Fitting a nanobody to an NTF2 family protein

The face of a β-sheet poses an awkward chemical problem. It offers few deep pockets, and its greasy side chains lie among polar and charged ones, so a binder must cover the first kind without burying the second unpartnered. Here the sheet, with its neighbouring helices and loops, belongs to a nuclear transport factor 2 (NTF2) family protein from Mesorhizobium, and the binder is a 116-residue nanobody.

Target sequence: MENLQRKLHMTPQECSRIVKLLEAARINDWDRFKALSDGDFANDQSMREQFDGSRLIIDYDRINLEQQFGFGVNSDGFRLITGRLVPRDDQRQHVILTIYSKNLNDGTFISVWTFHEDLDVSSI

Starting nanobody: EVQLVESGGGLVQAGGSLRLSCAASGSISSIYLAGWYRQAPGKQRVVVASIASSGTTNYSNSVKGRFTISRDNAKNTVYLQMNSLKPEDTAVYYCWLFDSSYNLYWGQGTQVTVSS

Here is the predicted structure of the unmutated complex.
């Protein structure tokens, strides 16, 4: 089957995990944030720095999973999900959250890949 | 439909270098986020490097200092310069790209094999 991009709804499991990840960030609970990623971070120190910075930028009251998130599914069924989260301060940039997701026989494997501020290059 | 095509993989001795390229075929909206992930046999897929529209880069700890991600917006191409290669870098390397409209594109992968 060709890897044609068709927009699919995020699953309830993906949505639930994203909400929990963002809540862990909101309350500054690094241990919970890390535990909510089924895959190891590619760089724990870098992800901790991303967490510490990004959590302070996000306007948690304006989170909207349907409007702020997009994704694609490849031919072997894994999903890559990215969100652009609105900042609390309109002078800051959006925060990018990138998640790898794969359905397994007994659930959904969800791994956080990036969680960092997206700097605006349109003025360059 | 836009497709990504990886090239530059191959067999290399430990300590050597490779440069992977990932080219988008045709017209895309501006690149919002692009990157590389890899998968070795029996292992999880892990992000290797990413680059945002701002030029902000992110690297896994295992490749930081050895790999450099870059992009050429005029050519719609993303690169991964891999130096000081180690046997544990052996994997299939895949590029991926989100455009500014949240369309996701991927490649079919290129094999990198590092002999000891």
């Amino acid at each position: 089957m060709e890897n044609l991009q068709r927009k699919l709804h995020m699953t309830p499991q993906e949505c639930s995990r994203i909400v929990k990840l963002l809540e862990a960030a909101r309350i500054n609970d690094w241990d919970r944030f890390k535990a909510l990623s089924d895959g190891d971070f590619a760089n724990d120190q870098s992800m901790r720095e991303q967490f510490d910075g990004s959590r302070l930028i996000i306007d948690y009251d304006r989170i909207n999973l349907e409007q702020q998130f997009g994704f694609g599914v490849n031919s072997d069924g894994f999903r890559l999900i990215t969100g652009r989260l609105v900042p609390r301060d309109d002078q800051r940039q959006h925060v990018i959250l990138t998640i790898y997701s794969k359905n397994l026989n007994d659930g959904t494997f969800i791994s956080v890949w990036t969680f960092h501020e997206d700097l605006d290059v349109s003025s360059i | 439909e836009v497709q990504l095509v990886e090239s530059g993989g191959g067999l290399v001795q430990a300590g050597g270098s490779l440069r992977l390229s990932c080219a988008a075929s045709g017209s895309i909206s501006s690149i919002y986020l692009a990157g590389w992930y890899r998968q070795a046999p029996g292992k999880q897929r892990v992000v290797v490097a990413s680059i945002a529209s701002s030029g902000t880069t992110n690297y896994s700890n295992s490749v930081k200092g050895r790999f450099t991600i870059s992009r050429d917006n005029a050519k719609n191409t993303v690169y991964l310069q891999m130096n000081s290669l180690k046997p544990e870098d052996t994997a299939v390397y895949y590029c991926w790209l989100f455009d500014s409209s949240y369309n996701l594109y991927w490649g079919q992968g290129t094999q990198v094999t590092v002999s000891s």

All the structures and binding outcomes here are computed from models of the complex, not measured. Residues are numbered sequentially along each chain, not by an antibody scheme. In each round, a script mutates the running best, and the variant is compared with that parent.

Round 1. The binder's Leu33, in CDR1, rests against the target's Ile96. Can L33Q be regarded as beneficial for engaging the target? Result: No, it is predicted to be detrimental. The variant finds no reliable binding position, and Leu33 stays. A polar amide is probably a poor substitute for a hydrocarbon beside isoleucine.

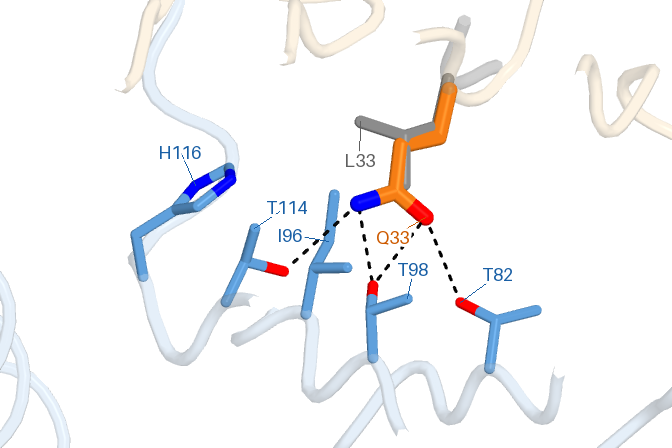
L33Q near the target's Ile96, Thr98 and Thr114, with the old side chain gray, the new one orange and target residues blue. Each close-up shows one of several predicted models, with close polar atoms joined by dashes; the description keeps to bonds found in a majority of the models.

Round 2. The binder's Ser100, in CDR3, makes no lasting contact with the target. What is the effect of S100Y on predicted binding? Result: Strongly negative. No convincing complex forms, so the serine stays. With no contact to lose, the cause is unclear, though a bulky ring might crowd or reshape the loop.

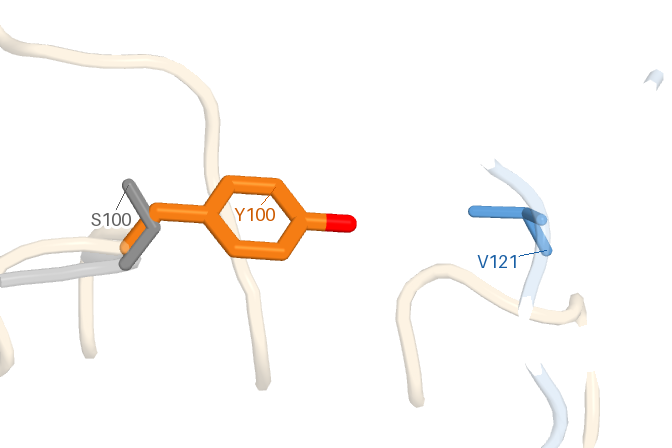
S100Y and the target's Val121, with the variant laid onto the earlier design's pose.

Round 3. In CDR2, the binder's Asn58 hydrogen bonds to Gln50 on a target helix. Should N58Q be a priority when choosing binders to make? Result: No, predicted binding falls sharply. The model cannot place this variant with confidence, and it is dropped. Glutamine carries the same amide one carbon farther out, which may not suit these surroundings.

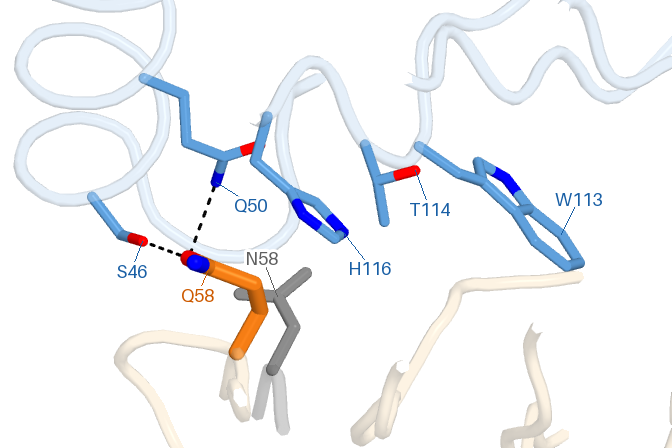
N58Q with the target's Ser46, Gln50, Trp113, Thr114 and His116.

Round 4. The binder's Phe98, in CDR3, lies against the target's Phe71, Leu80 and Thr82. Does F98I weaken the interaction? Result: No, its predicted strength is essentially unaffected. However, the nanobody docks differently, with Ile98 on the target's Cys15 and Ser16. The tie therefore does not show that isoleucine can do phenylalanine's job at the original site. Phe98 is retained.

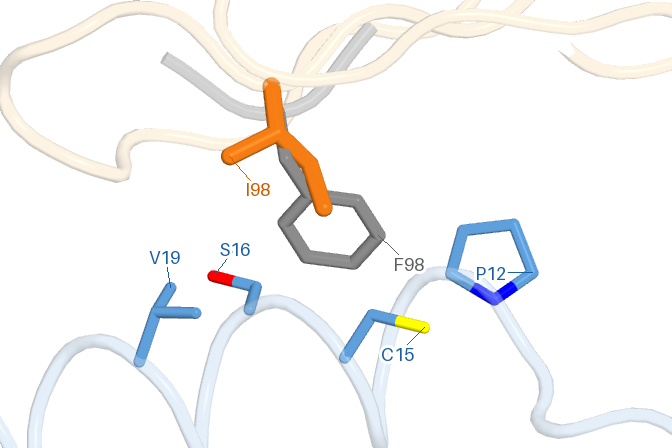
F98I with the target's Pro12, Cys15, Ser16 and Val19, the old binder laid onto the new pose.

Round 5. The binder's Leu33 touches the target's Ile96, its Asn58 bonds to Gln50, and its Leu104, in CDR3, meets Gly72 and Leu80. Does L33I+N58Q+L104Y tend to improve or spoil binding? Result: It is predicted to improve it, and this becomes the running best. Ile33 still touches the target's Ile96, while Gln58 hydrogen bonds to Ser46 and Gln50 and reaches His116. Tyr104 spreads over the target's Phe71, Gly72, Leu80, Ile81 and Thr82, hydrogen bonding to the last. The binder's Ser53 and Ser54 also gain backbone bonds to the target's Asp118. This round cannot apportion credit, but since N58Q fared badly alone, its effect seems to depend on its company.

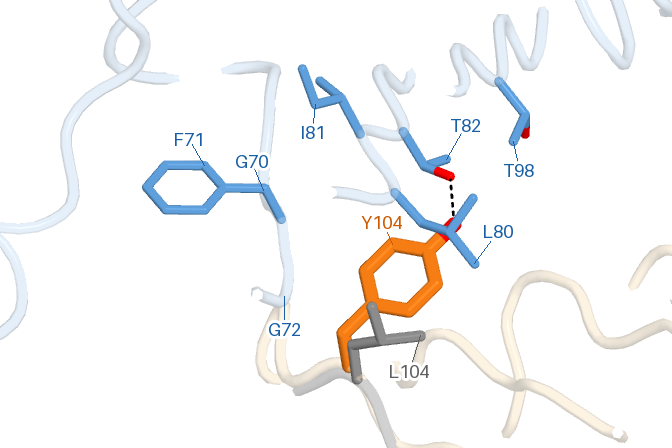
L104Y with target residues Gly70 to Gly72, Leu80 to Thr82, and Thr98.

Round 6. The binder's Tyr32, in CDR1, leans on the target's Arg84. In CDR3, its Trp96 covers Leu80, Thr98 and Trp113, and its Tyr104 spans the strands around Gly72 and Thr82. Can Y32W+W96G+Y104T be considered beneficial? Result: No, it is predicted to be highly detrimental. No dependable pose emerges, and all three are discarded. Removing two large rings plausibly hollows out the interface, though no single mutation can be blamed.

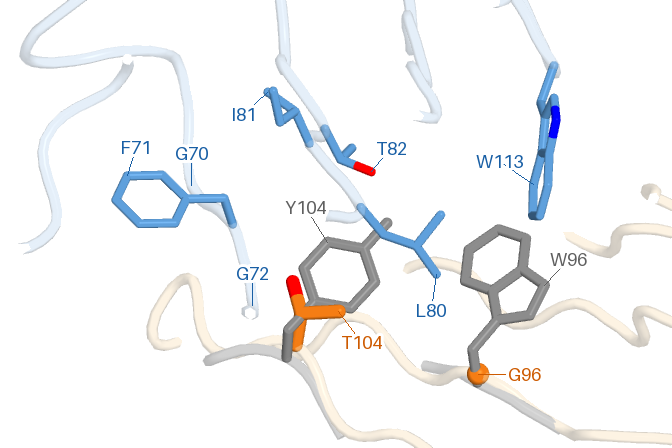
Y104T and W96G near the target's Gly72, Leu80, Thr82 and Trp113, with the variant laid onto the earlier design's pose.

Round 7. The binder's Ser50, in CDR2, only grazes the target's Thr114 and His116. What does S50H do to predicted binding? Result: Negative. His50 settles against the target's Thr114, and the binder's Asn61 gains a hydrogen bond to the target's Asn43, so the contacts do not explain the decline. The space may simply suit a small residue, and Ser50 stays.

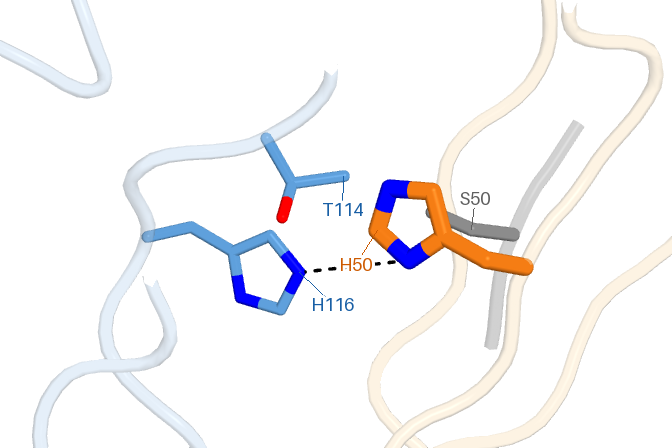
S50H beside the target's Thr114 and His116.

Round 8. The binder's Tyr32 contacts the target's Arg84, its Gly55 in CDR2 brushes Val121, and its Tyr104 bonds to Thr82. Does Y32D+G55L+Y104T deserve priority? Result: No, expected binding drops steeply. The variant has no trustworthy docking and is set aside. It shares Y104T with round 6, which casts suspicion on the lost ring, but a new charge and the loss of a flexible glycine could also matter.

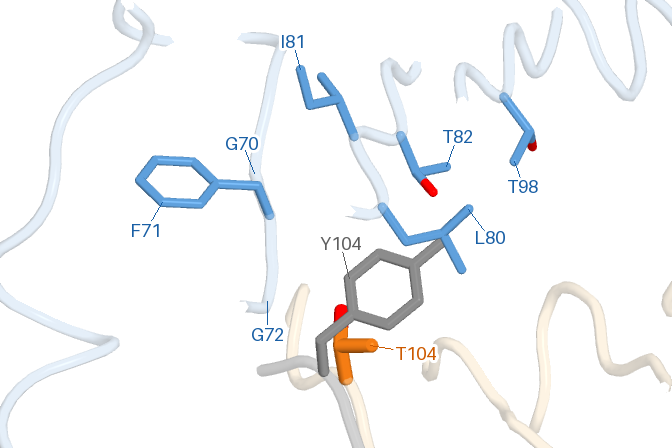
Y104T among the target's Phe71, Gly72, Leu80 and Thr82.

Round 9. The binder's Tyr32 still sits against the target's Arg84. Does Y32I weaken the interaction? Result: No, the modelled interaction tightens, and Ile32 joins the running best. It keeps the Arg84 contact, while a backbone hydrogen bond from the binder's Tyr59 to the target's Asn43 disappears. These changes do not account for the gain. Perhaps a compact hydrocarbon fits more easily along arginine's aliphatic stem.

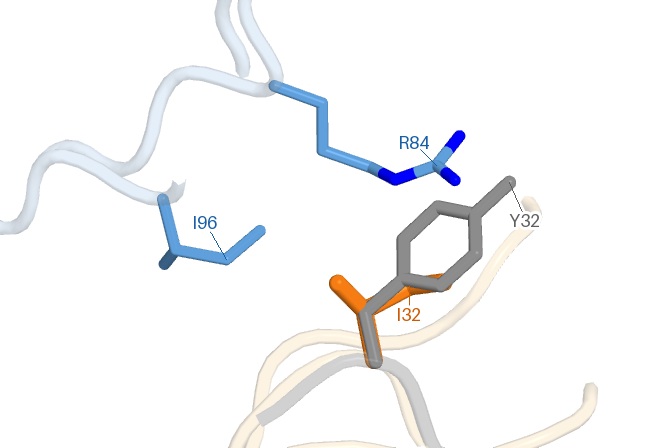
Y32I with the target's Arg84 and Ile96.

Round 10. The binder's Ala52, in CDR2, is just within reach of the target's His116 and Asp118. Is A52S likely to improve or spoil binding? Result: It is predicted to improve it, and is carried forward. Ser52 hydrogen bonds to the target's Asp118, the binder's Ser54 meets the target's Asp120, and the bond lost in round 9 returns. The likely reason is that a hydroxyl gives the carboxylate a partner while adding very little bulk.

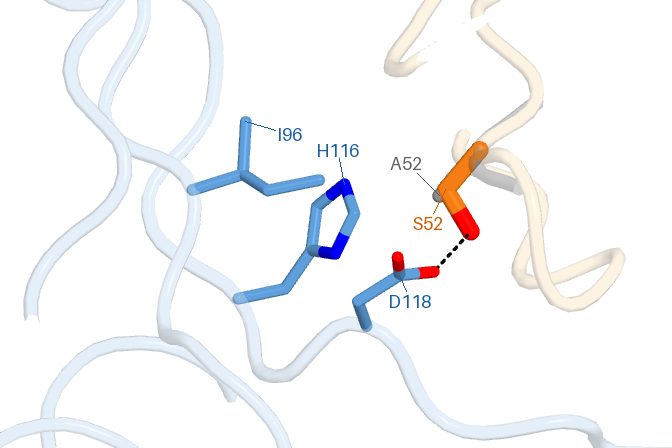
A52S with the target's Ile96, His116 and Asp118.

Round 11. The binder's Gln58 bonds to the target's Ser46 and Gln50. In CDR3, its Phe98 covers Gly70 and Thr82, and its Tyr102 lies on Gln68, Phe69 and Arg84. Does Q58N+F98W+Y102N benefit target engagement? Result: No, the prediction is that it does great harm. The complex is no longer modelled with confidence, and the running best stands. A shorter amide, a larger ring and a lost ring arrive together, and any could be responsible.

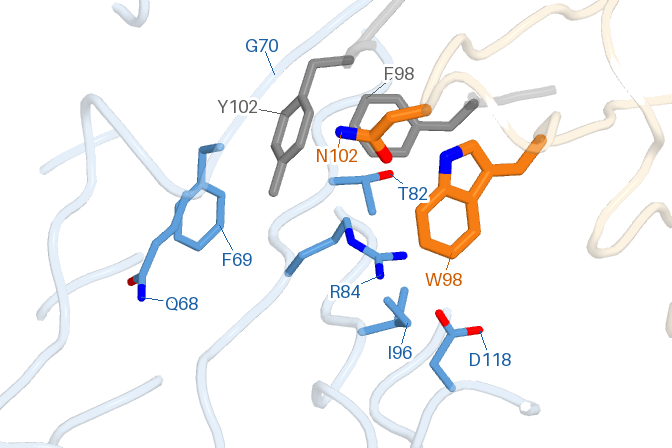
F98W and Y102N near the target's Gln68, Phe69, Gly70, Thr82 and Arg84.

Round 12. The binder's Thr56, in CDR2, touches the target's His116 and hydrogen bonds to the backbone of Leu119. What is the effect of T56F on computed binding? Result: Positive, making this the running best. Phe56 gives up that bond and lies against the target's Gln50 and His116, whose flat amide and imidazole groups probably suit a ring. Elsewhere, the binder's framework residues Tyr37 and Arg45 gain hydrogen bonds to the target's Asp76, while the binder's Ile33 leaves Ile96 and Thr114. Some of the benefit may come from this wider resettling.

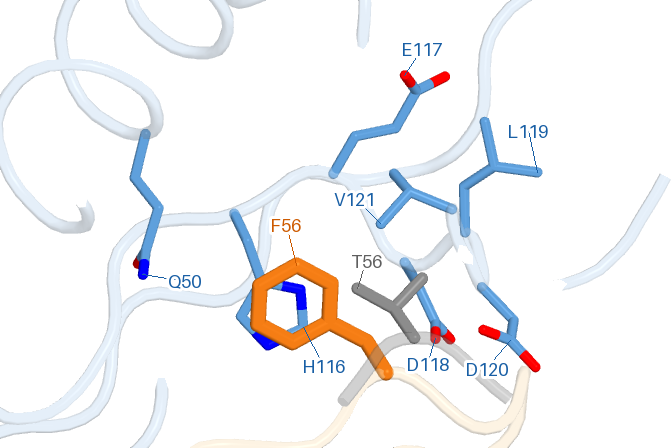
T56F with the target's Gln50 and residues His116 to Val121.

Round 13. The binder's Ser53, in CDR2, hydrogen bonds to the target's Asp118. Should S53G move up the list of binders to make? Result: There is no particular reason, as predicted binding is about the same. Gly53 scarcely reaches Asp118, but the neighbouring binder serines may be enough to satisfy the carboxylate. Ser53 is kept.

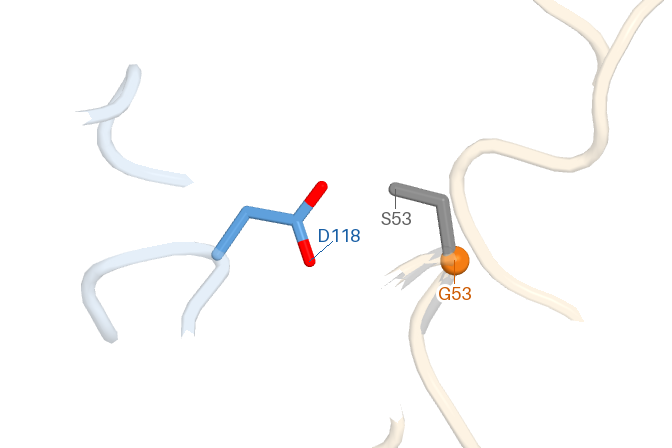
S53G beside the target's Asp118.

Round 14. The binder's Phe98 rests on the target's Gly70 and Thr82. Does F98N weaken the interaction? Result: Yes, it is predicted to weaken it greatly. No credible pose remains, and the mutation is rejected. Glycine leaves the strand's backbone exposed, and a small polar amide probably cannot cover it as a broad nonpolar side chain does.

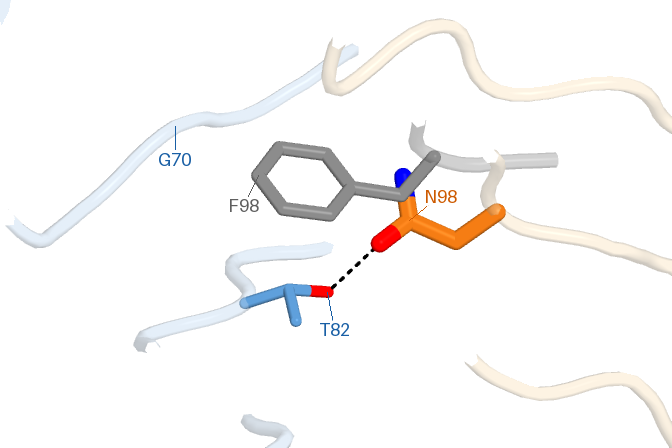
F98N with the target's Gly70 and Thr82.

Round 15. The binder's Tyr104 covers the target's Gly70, Phe71, Gly72 and Leu80 and hydrogen bonds to Thr82. Does Y104D tend to help or spoil binding? Result: It is predicted to spoil it badly. The model finds no settled arrangement, so Tyr104 stays. Aspartate likely fails twice over, removing the ring and putting a charge on a largely nonpolar patch.

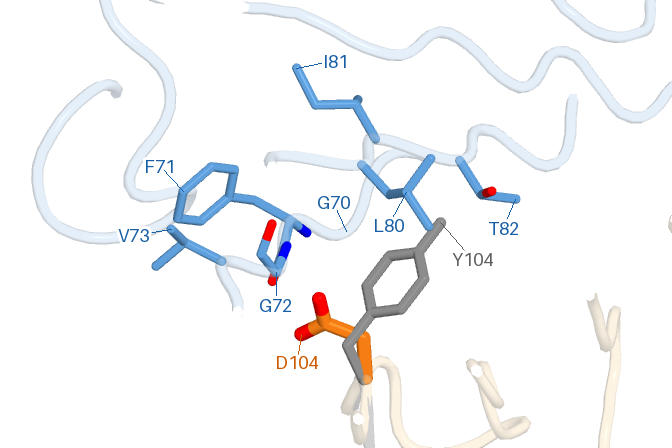
Y104D near the target's Gly70, Gly72, Leu80 and Thr82, with the variant laid onto the earlier design's pose.

Round 16. The binder's Tyr104 has those same contacts, and leucine is the residue the starting design had here. Can Y104L be regarded as beneficial? Result: No, it is predicted to be severely detrimental, and is not kept. Leu104 reaches only the target's Gly72 and Leu80, with no bond to Thr82. The binder's Phe98 picks up nearby contacts, but its Tyr37 and Arg45 lose hydrogen bonds to the target's Asp76. This isolates one of round 5's mutations and suggests that greasiness is not enough: tyrosine's flat ring, its hydroxyl or both seem to be needed.

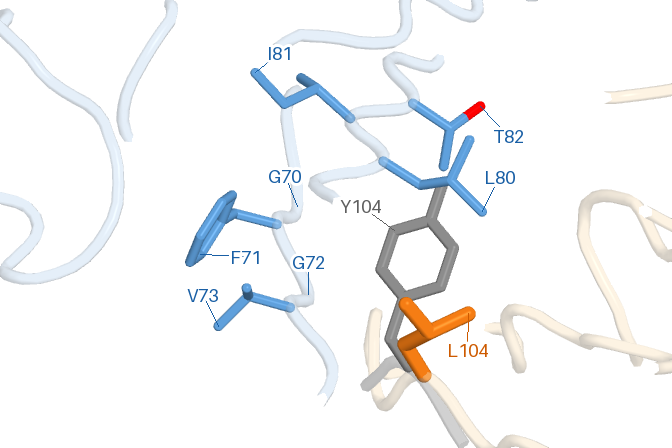
Y104L with target residues Gly70 to Val73 and Leu80 to Thr82.

Round 17. The binder's Ser52 bonds to the target's Asp118, its Phe56 meets Gln50 and His116, and its Phe98 covers Gly70 and Thr82. What effect does S52G+F56W+F98W have on predicted binding? Result: Strongly negative. The variant cannot be docked with any certainty and is dropped. It removes a useful hydroxyl and enlarges two rings, so lost bonding and crowding are both plausible. F98W also appears in round 11, but is never tested alone.

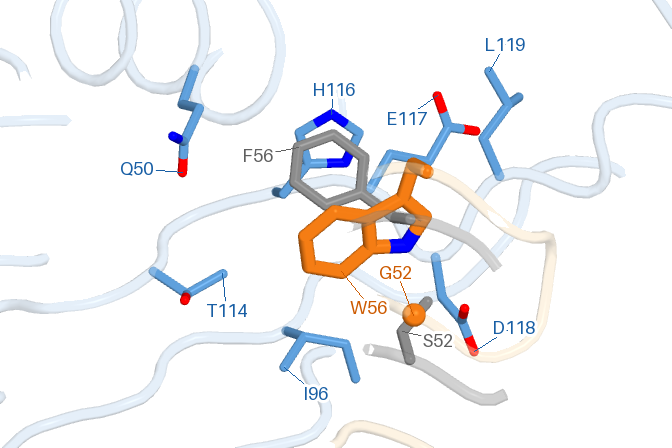
F56W and S52G near the target's Gln50, His116 and Asp118.

Round 18. The binder's Ile32 now touches both Arg84 and Ile96 of the target. Is I32V worth prioritizing? Result: Not particularly, since expected binding is essentially unchanged. Val32 keeps both contacts, suggesting that either branched hydrocarbon serves. Ile32 remains.

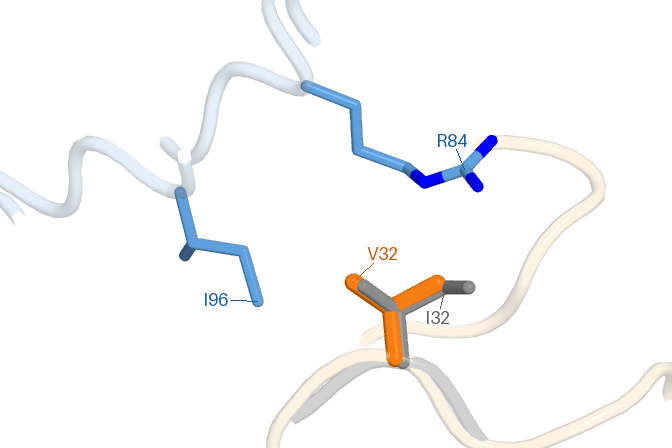
I32V with the target's Arg84 and Ile96.

The overall best is the design from round 12, carrying Y32I+L33I+A52S+T56F+N58Q+L104Y. It is predicted to bind far better than the starting nanobody, and its interface is modelled with confidence.

Final nanobody: EVQLVESGGGLVQAGGSLRLSCAASGSISSIIIAGWYRQAPGKQRVVVASISSSGFTQYSNSVKGRFTISRDNAKNTVYLQMNSLKPEDTAVYYCWLFDSSYNYYWGQGTQVTVSS

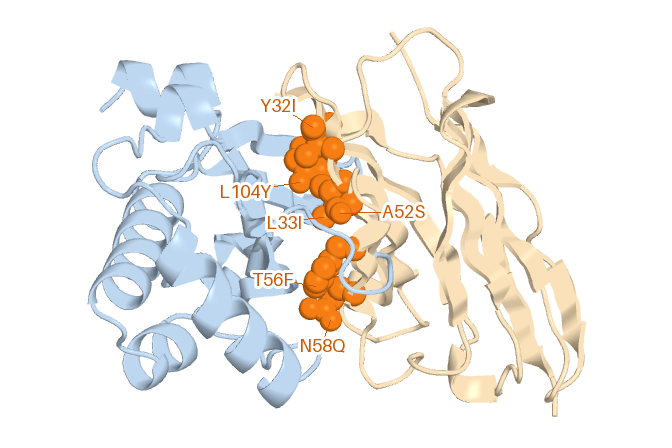
The whole final complex, with the target pale blue, the binder pale orange and side chains that differ from the start as orange spheres.

So what does this target want? Above all, the predictions favor aromatic cover for the strands bearing its Gly70, Gly72, Leu80 and Thr82. The binder's Tyr104 supplies a ring and a hydrogen bond, Phe98 lies alongside, and Trp96, Tyr102 and Trp106 extend the layer, though those three are not tested individually.

Around that core, the models favor a compact branched residue at binder position 32 against the target's Arg84 and Ile96, and phenylalanine at 56 against Gln50 and His116. The target's Asp118 calls for a small hydrogen bond donor at binder position 52, while the one at 53 appears dispensable. The framework contributes too, with the binder's Tyr37 and Arg45 holding the target's Asp76, and its Val47 lying on Phe78 and Trp113. The binder's Gln58, which ends up against the target's Ala42, Trp113 and Thr114, is supported only in combination.

The predictions argue against leucine or aspartate at binder position 104, polar amides at 33 and 98, and bulky rings in place of the serines at 50 and 100. They favor broad rings where the sheet lies open, and small, well-matched side chains at its polar edge.